# A minibinder against a Saccharothrix Nudix hydrolase domain-containing protein

Target sequence: MAGMSTQEDNDPQRFRWLAEGNARQARKRVSAKAVICDEDGRILLVNPTYKQYWDLPGGMAEVNESPIAAAVREVAEELGFTAQISGLLLVDWVAAHGPWDDLLVFIFDGGKVGEEDIRRMSVTDEELSEFAFFPLGAAEARLRPDMWLKLCRAVEAKRVGAVSYEEFRQSQTE

Starting binder, 69 residues: MNEFFQEQLERVRNGDDINDIKKAAYAYLEEYGEVDEMLELIRATADEGFPDAARRLRRMLELFLRQDR

The binder's second helix lies against a target loop carrying Thr49, Tyr50 and Lys51. Its fourth helix also meets target Tyr50 and presents arginines to the acidic pair Glu126 and Glu127, while its tail reaches a target strand bearing Arg29, Ser31 and Lys33. All structures and outcomes here are computed, not measured. Each mutant is made from, and compared with, the best design so far, called the incumbent.

## The Tyr50 loop and the acidic pair

Binder Asn19 rests against target Thr49. With N19Y, would you expect a stronger or weaker binder?

Prediction: much weaker. No reliable bound arrangement emerges. The ring may be too bulky here, though there are no contacts to confirm it.

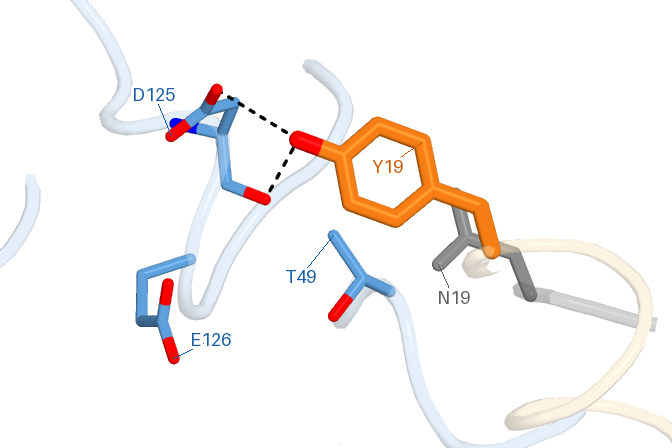
N19Y, with the old side chain gray, the new one orange, and target Thr49, Asp125 and Glu126 blue. Each close-up shows one of several predicted models, with close polar atoms joined by dashes; only those that persist from model to model count as bonds in the text.

Binder Lys22 touches target Thr49 and Tyr50, hydrogen-bonding to the threonine. In what direction, if any, would K22M move predicted binding?

Prediction: upward, and this mutant becomes the incumbent. Met22 keeps both neighbours without the hydrogen bond. Binder Lys23 now reaches target Gln52, and binder Arg56 bonds to the backbone of target Glu126. A flexible, nonpolar chain probably suits this spot because it avoids the cost of partly burying a charge.

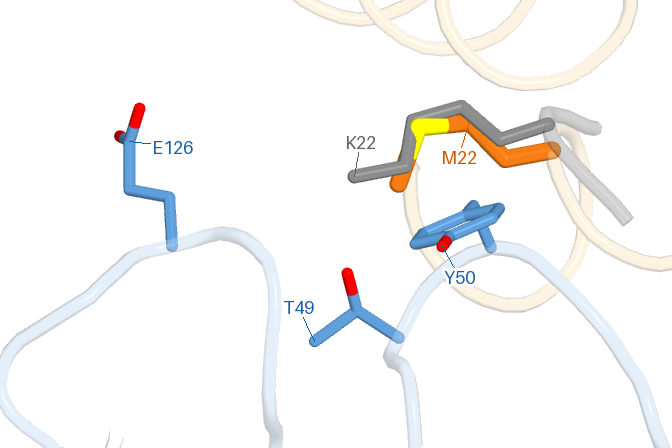
K22M beside target Thr49, Tyr50 and Glu126.

Binder Asn19 and Met22 both touch target Thr49, and binder Arg59 forms a salt bridge with target Glu127. Which predicted bin fits N19D+M22K+R59S: stronger binder, weaker binder, or no change?

Prediction: a much weaker binder. Asp19 still touches Thr49, but Ser59 has no lasting partner, and the contacts gained with Met22 disappear. Losing both the methionine and the salt bridge plausibly hurts, though their shares cannot be separated.

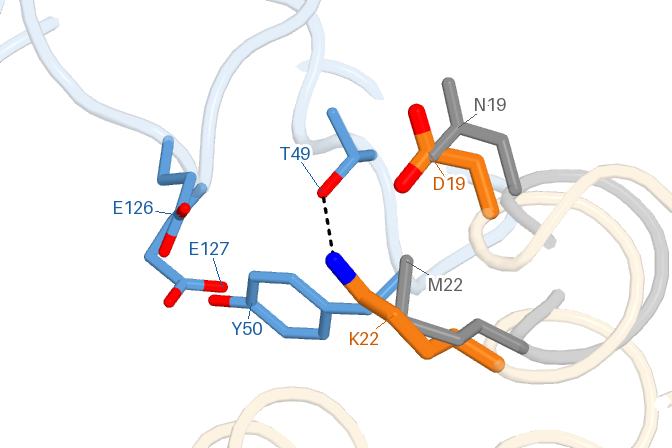
M22K and N19D with target Thr49, Tyr50, Glu126 and Glu127.

Binder Leu63, on the fourth helix, lies against target Tyr50 and Glu127. Would you expect L63Y to strengthen or weaken binding?

Prediction: weaken it. Tyr63 keeps both partners and even hydrogen-bonds to Glu127, so the contacts do not explain the loss. Perhaps the smaller leucine fits more comfortably.

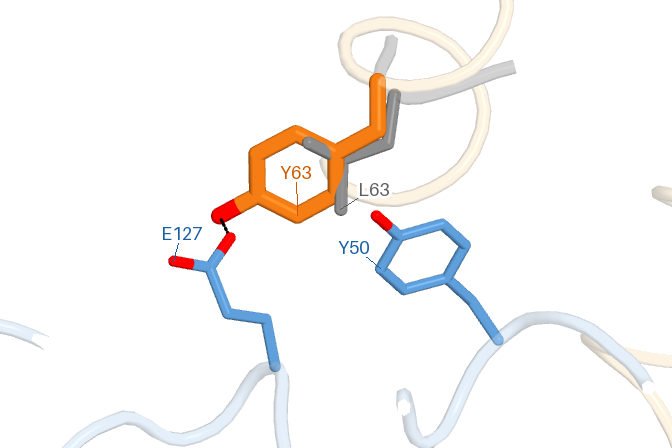
L63Y beside target Tyr50 and Glu127.

Binder Met22 sits against target Thr49 and Tyr50. Which way, if any, would M22Y shift modelled binding?

Prediction: sharply downward. The binder no longer settles into a credible position. Since methionine improves on lysine, the likely preference is for a slim, pliable, nonpolar chain rather than a rigid ring.

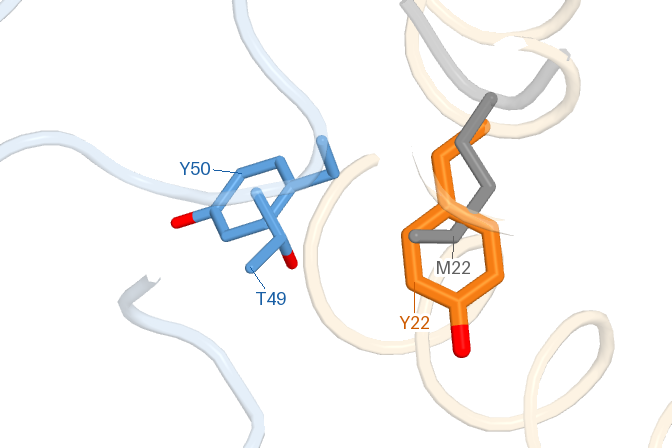
M22Y beside target Thr49 and Tyr50.

One helical turn along, binder Tyr26 leans on target Tyr50 and Lys51. Would you forecast Y26E as stronger, weaker, or unchanged?

Prediction: far weaker. Glu26 touches the same residues, but binder Arg56 loses its bond to the target backbone. A carboxylate is probably a poor replacement for a broad aromatic surface, even with a lysine nearby.

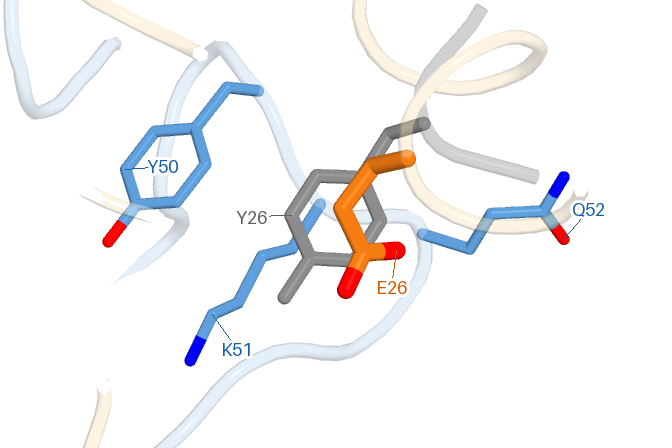
Y26E with target Tyr50, Lys51 and Gln52.

## Charged side chains along the helices and tail

Binder Lys23 spans target residues Thr49 to Gln52, while binder Arg55 and Asp68 form salt bridges with target Glu126 and Lys33, respectively. With K23L+R55K+D68Q, would you expect a stronger or weaker binder?

Prediction: much weaker. There is no trustworthy complex to inspect. Separate parts of the interface change together, so no single substitution can be blamed.

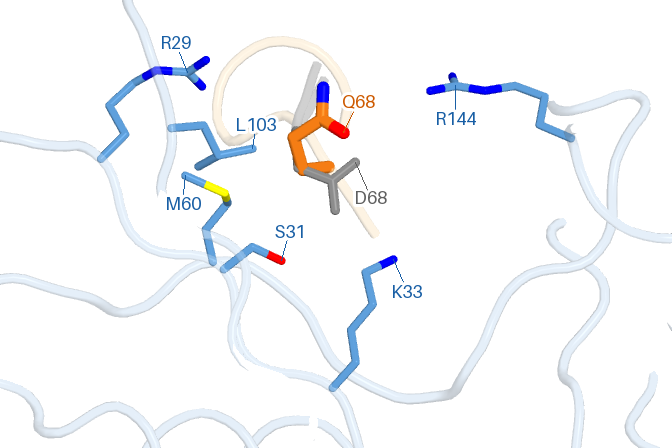
D68Q with nearby target residues, including Arg29, Ser31, Lys33 and Met60.

Now take binder Lys23 alone, stretched along that same target loop. In what direction, if any, would K23Q move computed affinity?

Prediction: steeply downward. Gln23 hydrogen-bonds to the backbone of target Thr49 and still touches Tyr50 and Lys51, but no longer lies against Thr49 or Gln52. Lysine's longer reach seems worth more than the new bond.

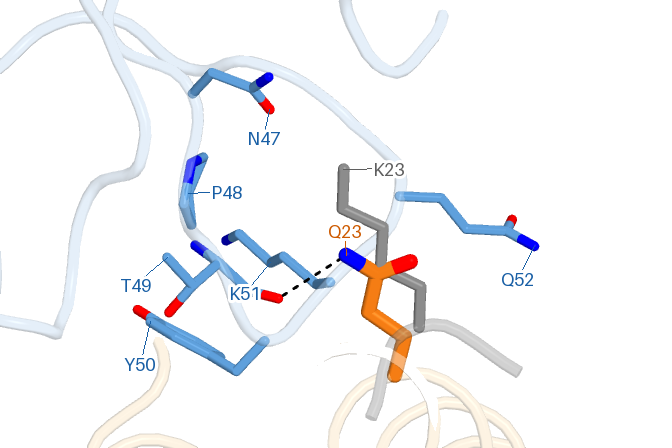
K23Q beside the target stretch from Asn47 to Gln52.

Binder Arg56 and Arg59 pair with target Glu126 and Glu127, and binder Gln67 makes a backbone hydrogen bond to target Arg29. Where would you expect R56E+R59L+Q67M to fall: stronger, weaker, or unchanged?

Prediction: far weaker. The binder cannot be placed with confidence. Removing positive charges and setting a negative one beside the acidic pair is a likely cause, though the substitutions are not tested separately.

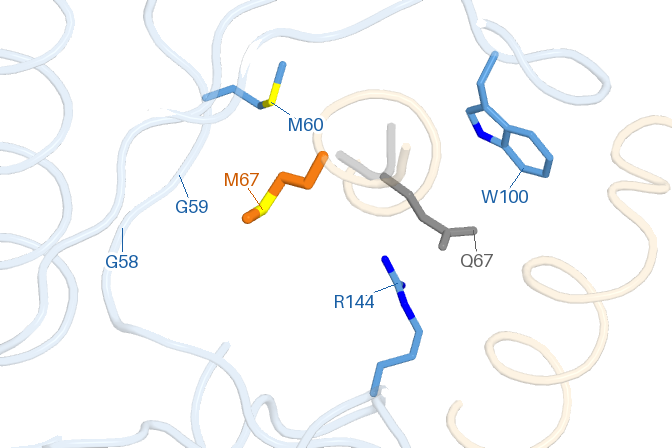
Q67M with target Gly58, Gly59, Met60, Trp100 and Arg144.

## The Trp100 loop and the neighbouring strand

Binder Gly33, in a loop, and Leu65, on the fourth helix, make no lasting target contact, while Gln67 has its backbone bond to target Arg29. Would you expect G33Y+L65K+Q67G to bind more strongly or more weakly?

Prediction: more strongly, and this mutant becomes the incumbent. Tyr33 covers target Gly98, Pro99 and Trp100, Lys65 makes a backbone hydrogen bond to Trp100, and Gly67 keeps the bond to Arg29.

The tail also rearranges. Binder Asp68 releases target Ser31 and Lys33, while binder Arg69 gains a backbone bond to Ser31, contact with Leu103 and a salt bridge with Asp146. Aromatic rings often sit well against proline and tryptophan, and glycine may free the tail, but the credit belongs to the set.

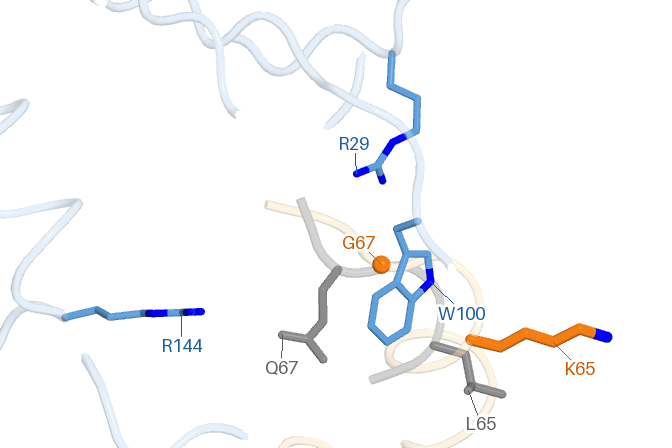
Q67G and L65K with target Arg29, Trp100 and Arg144.

Binder Ala27 grazes target Gln52, and binder Ala53 has no steady partner. Binder Arg69 pairs with target Asp146 but lies near the target's positive Arg144, Lys150 and Arg169. Which way, if any, would A27D+A53S+R69F move predicted binding?

Prediction: it stays about level, so the incumbent stands. Asp27 and Ser53 add no contacts. Phe69 moves to target His97 and Trp100, and binder Asp68 regains target Ser31 and Lys33. The tail appears to trade one comparable arrangement for another.

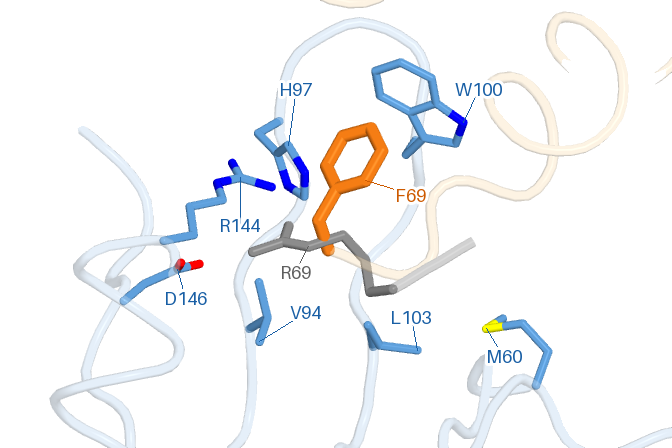
R69F with target residues including His97, Trp100, Arg144 and Asp146.

## The helices around the interface

Binder Pro51, on the fourth helix, has no regular target contact. Which predicted bin fits P51L: stronger, weaker, or no change?

Prediction: essentially no change, and it is not kept. Leu51 finds no partner either, which probably explains the result.

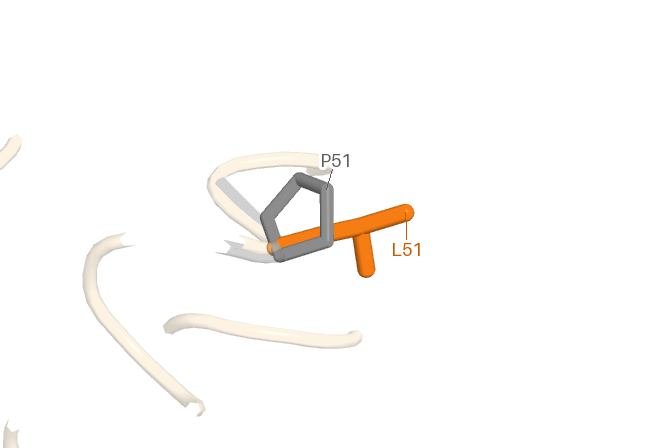
P51L, with no target residue near enough to draw.

Binder Glu3, on the first helix, does not engage the target. With E3A, would you expect a stronger or weaker binder?

Prediction: neither; it is comparable, and Glu3 stays. Ala3 also sits clear of the target, so this charge seems to matter little.

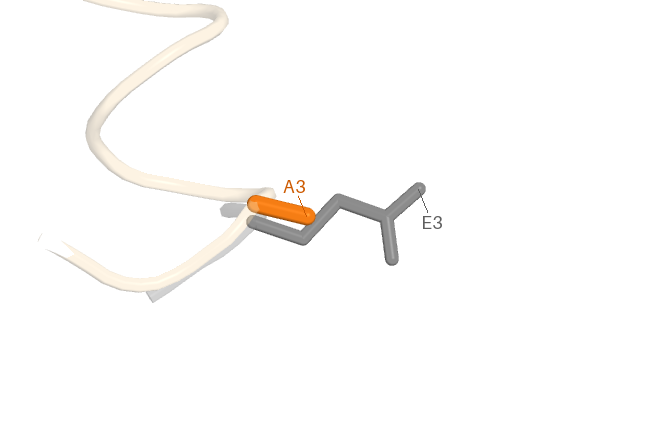
E3A, with no target residue within drawing range.

Binder Asp47, on the third helix, lacks a steady target partner. In what direction, if any, would D47S move modelled binding?

Prediction: no clear direction, and the incumbent remains. Ser47 makes no contact either, presumably lying too far away.

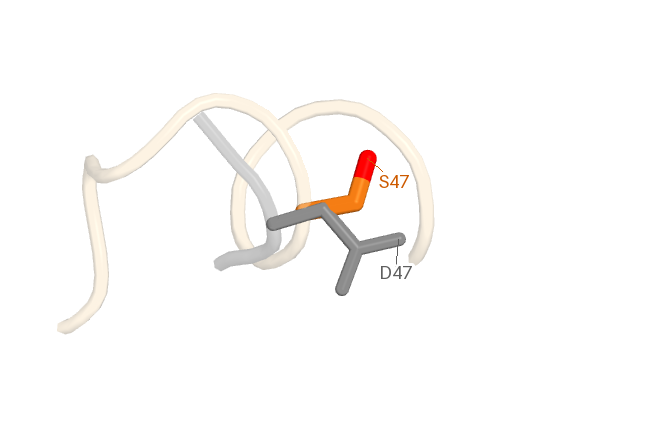
D47S, with no target residue close enough to show.

## Across the Tyr50 and Trp100 loops

Binder Lys23 and Tyr26 lie on the target's Tyr50 loop, and binder Lys65 bonds through its backbone to target Trp100. Would you forecast K23Q+Y26I+K65R as stronger, weaker, or unchanged?

Prediction: much weaker. Gln23 hydrogen-bonds to the loop's backbone and Arg65 keeps the Trp100 bond, but Ile26 misses target Lys51. Binder Tyr33 slips off target Pro99, and binder Arg69 off Ser31 and Leu103. K23Q is costly alone, so it probably contributes, perhaps along with the lost ring.

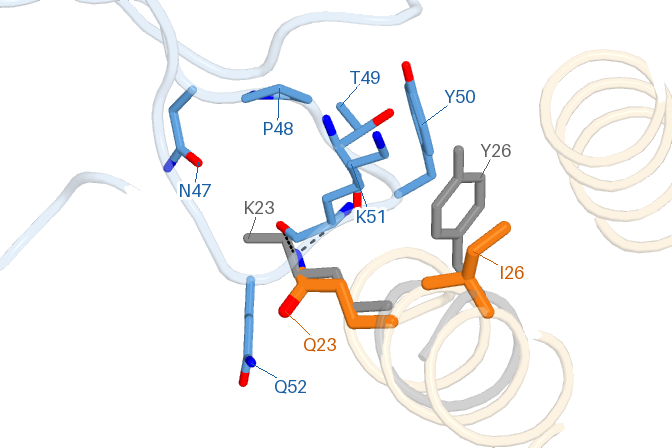
K23Q and Y26I beside target residues Asn47 to Gln52.

Binder Ala27 skims target Gln52, binder Arg66 makes a backbone bond to target Arg29, and binder Arg69 pairs with target Asp146. Would you expect A27D+R66K+R69F to strengthen or weaken binding?

Prediction: neither appreciably, so it is not carried forward. Lys66 keeps the backbone bond and touches target Met60. Phe69 again finds target His97 and Trp100 as binder Asp68 recovers its strand contacts, suggesting another even trade.

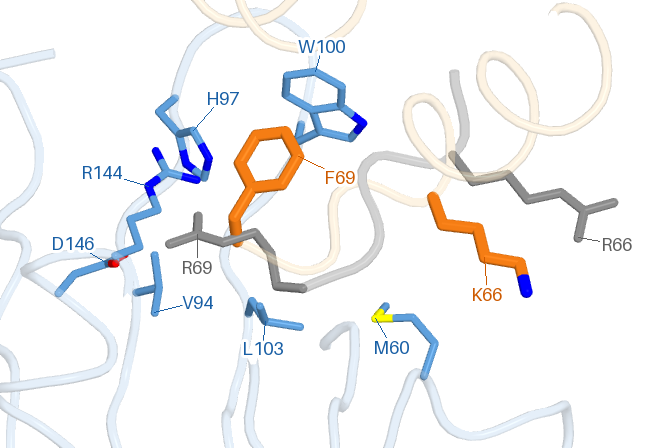
R69F and R66K with target residues including Met60, His97, Trp100 and Asp146.

Binder Met22 touches target Thr49 and Tyr50, while binder Tyr33 and Phe64 both meet target Trp100. Which way, if any, would M22Y+Y33R+F64I move computed affinity?

Prediction: far downward. No dependable complex emerges. M22Y does this alone, so the cost of removing the rings beside Trp100 remains unknown.

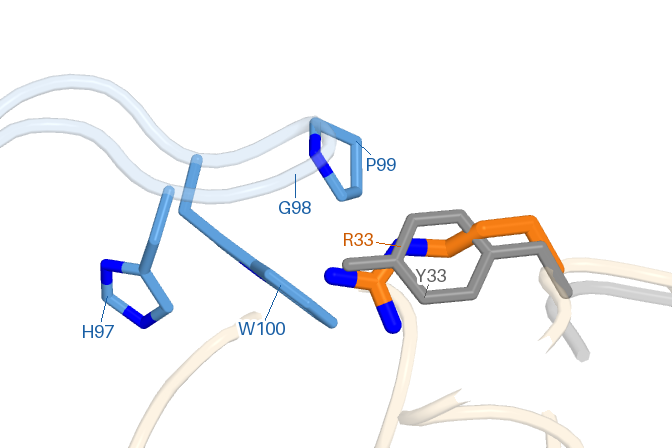
Y33R with target His97, Gly98, Pro99 and Trp100.

## The whole interface

The best design carries K22M+G33Y+L65K+Q67G and is predicted to bind far better than the start, with a confidently modelled interface.

Final sequence: MNEFFQEQLERVRNGDDINDIMKAAYAYLEEYYEVDEMLELIRATADEGFPDAARRLRRMLELFKRGDR

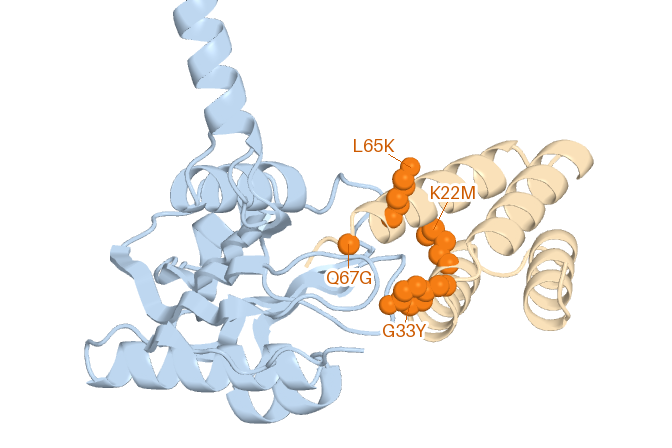
The final complex, with the target pale blue, the binder pale orange, and side chains that differ from the start as orange spheres.

What does this target want? Along its Tyr50 loop, the predictions favor close side-chain fit over added hydrogen bonds: the binder's compact Asn19, flexible nonpolar Met22, long Lys23, aromatic Tyr26 and aliphatic Leu63. They disfavor tyrosine at binder positions 19, 22 and 63, glutamine at 23 and glutamate at 26.

Opposite target Glu126 and Glu127, they favor keeping binder arginines 55, 56 and 59 and avoiding negative charge, although that evidence comes from combined substitutions. Near target Trp100 and Arg29, they favor binder Tyr33, Lys65 and Gly67 as a group. Binder position 69 appears to accept arginine or phenylalanine, and the substitutions tried away from the interface bring no predicted gain.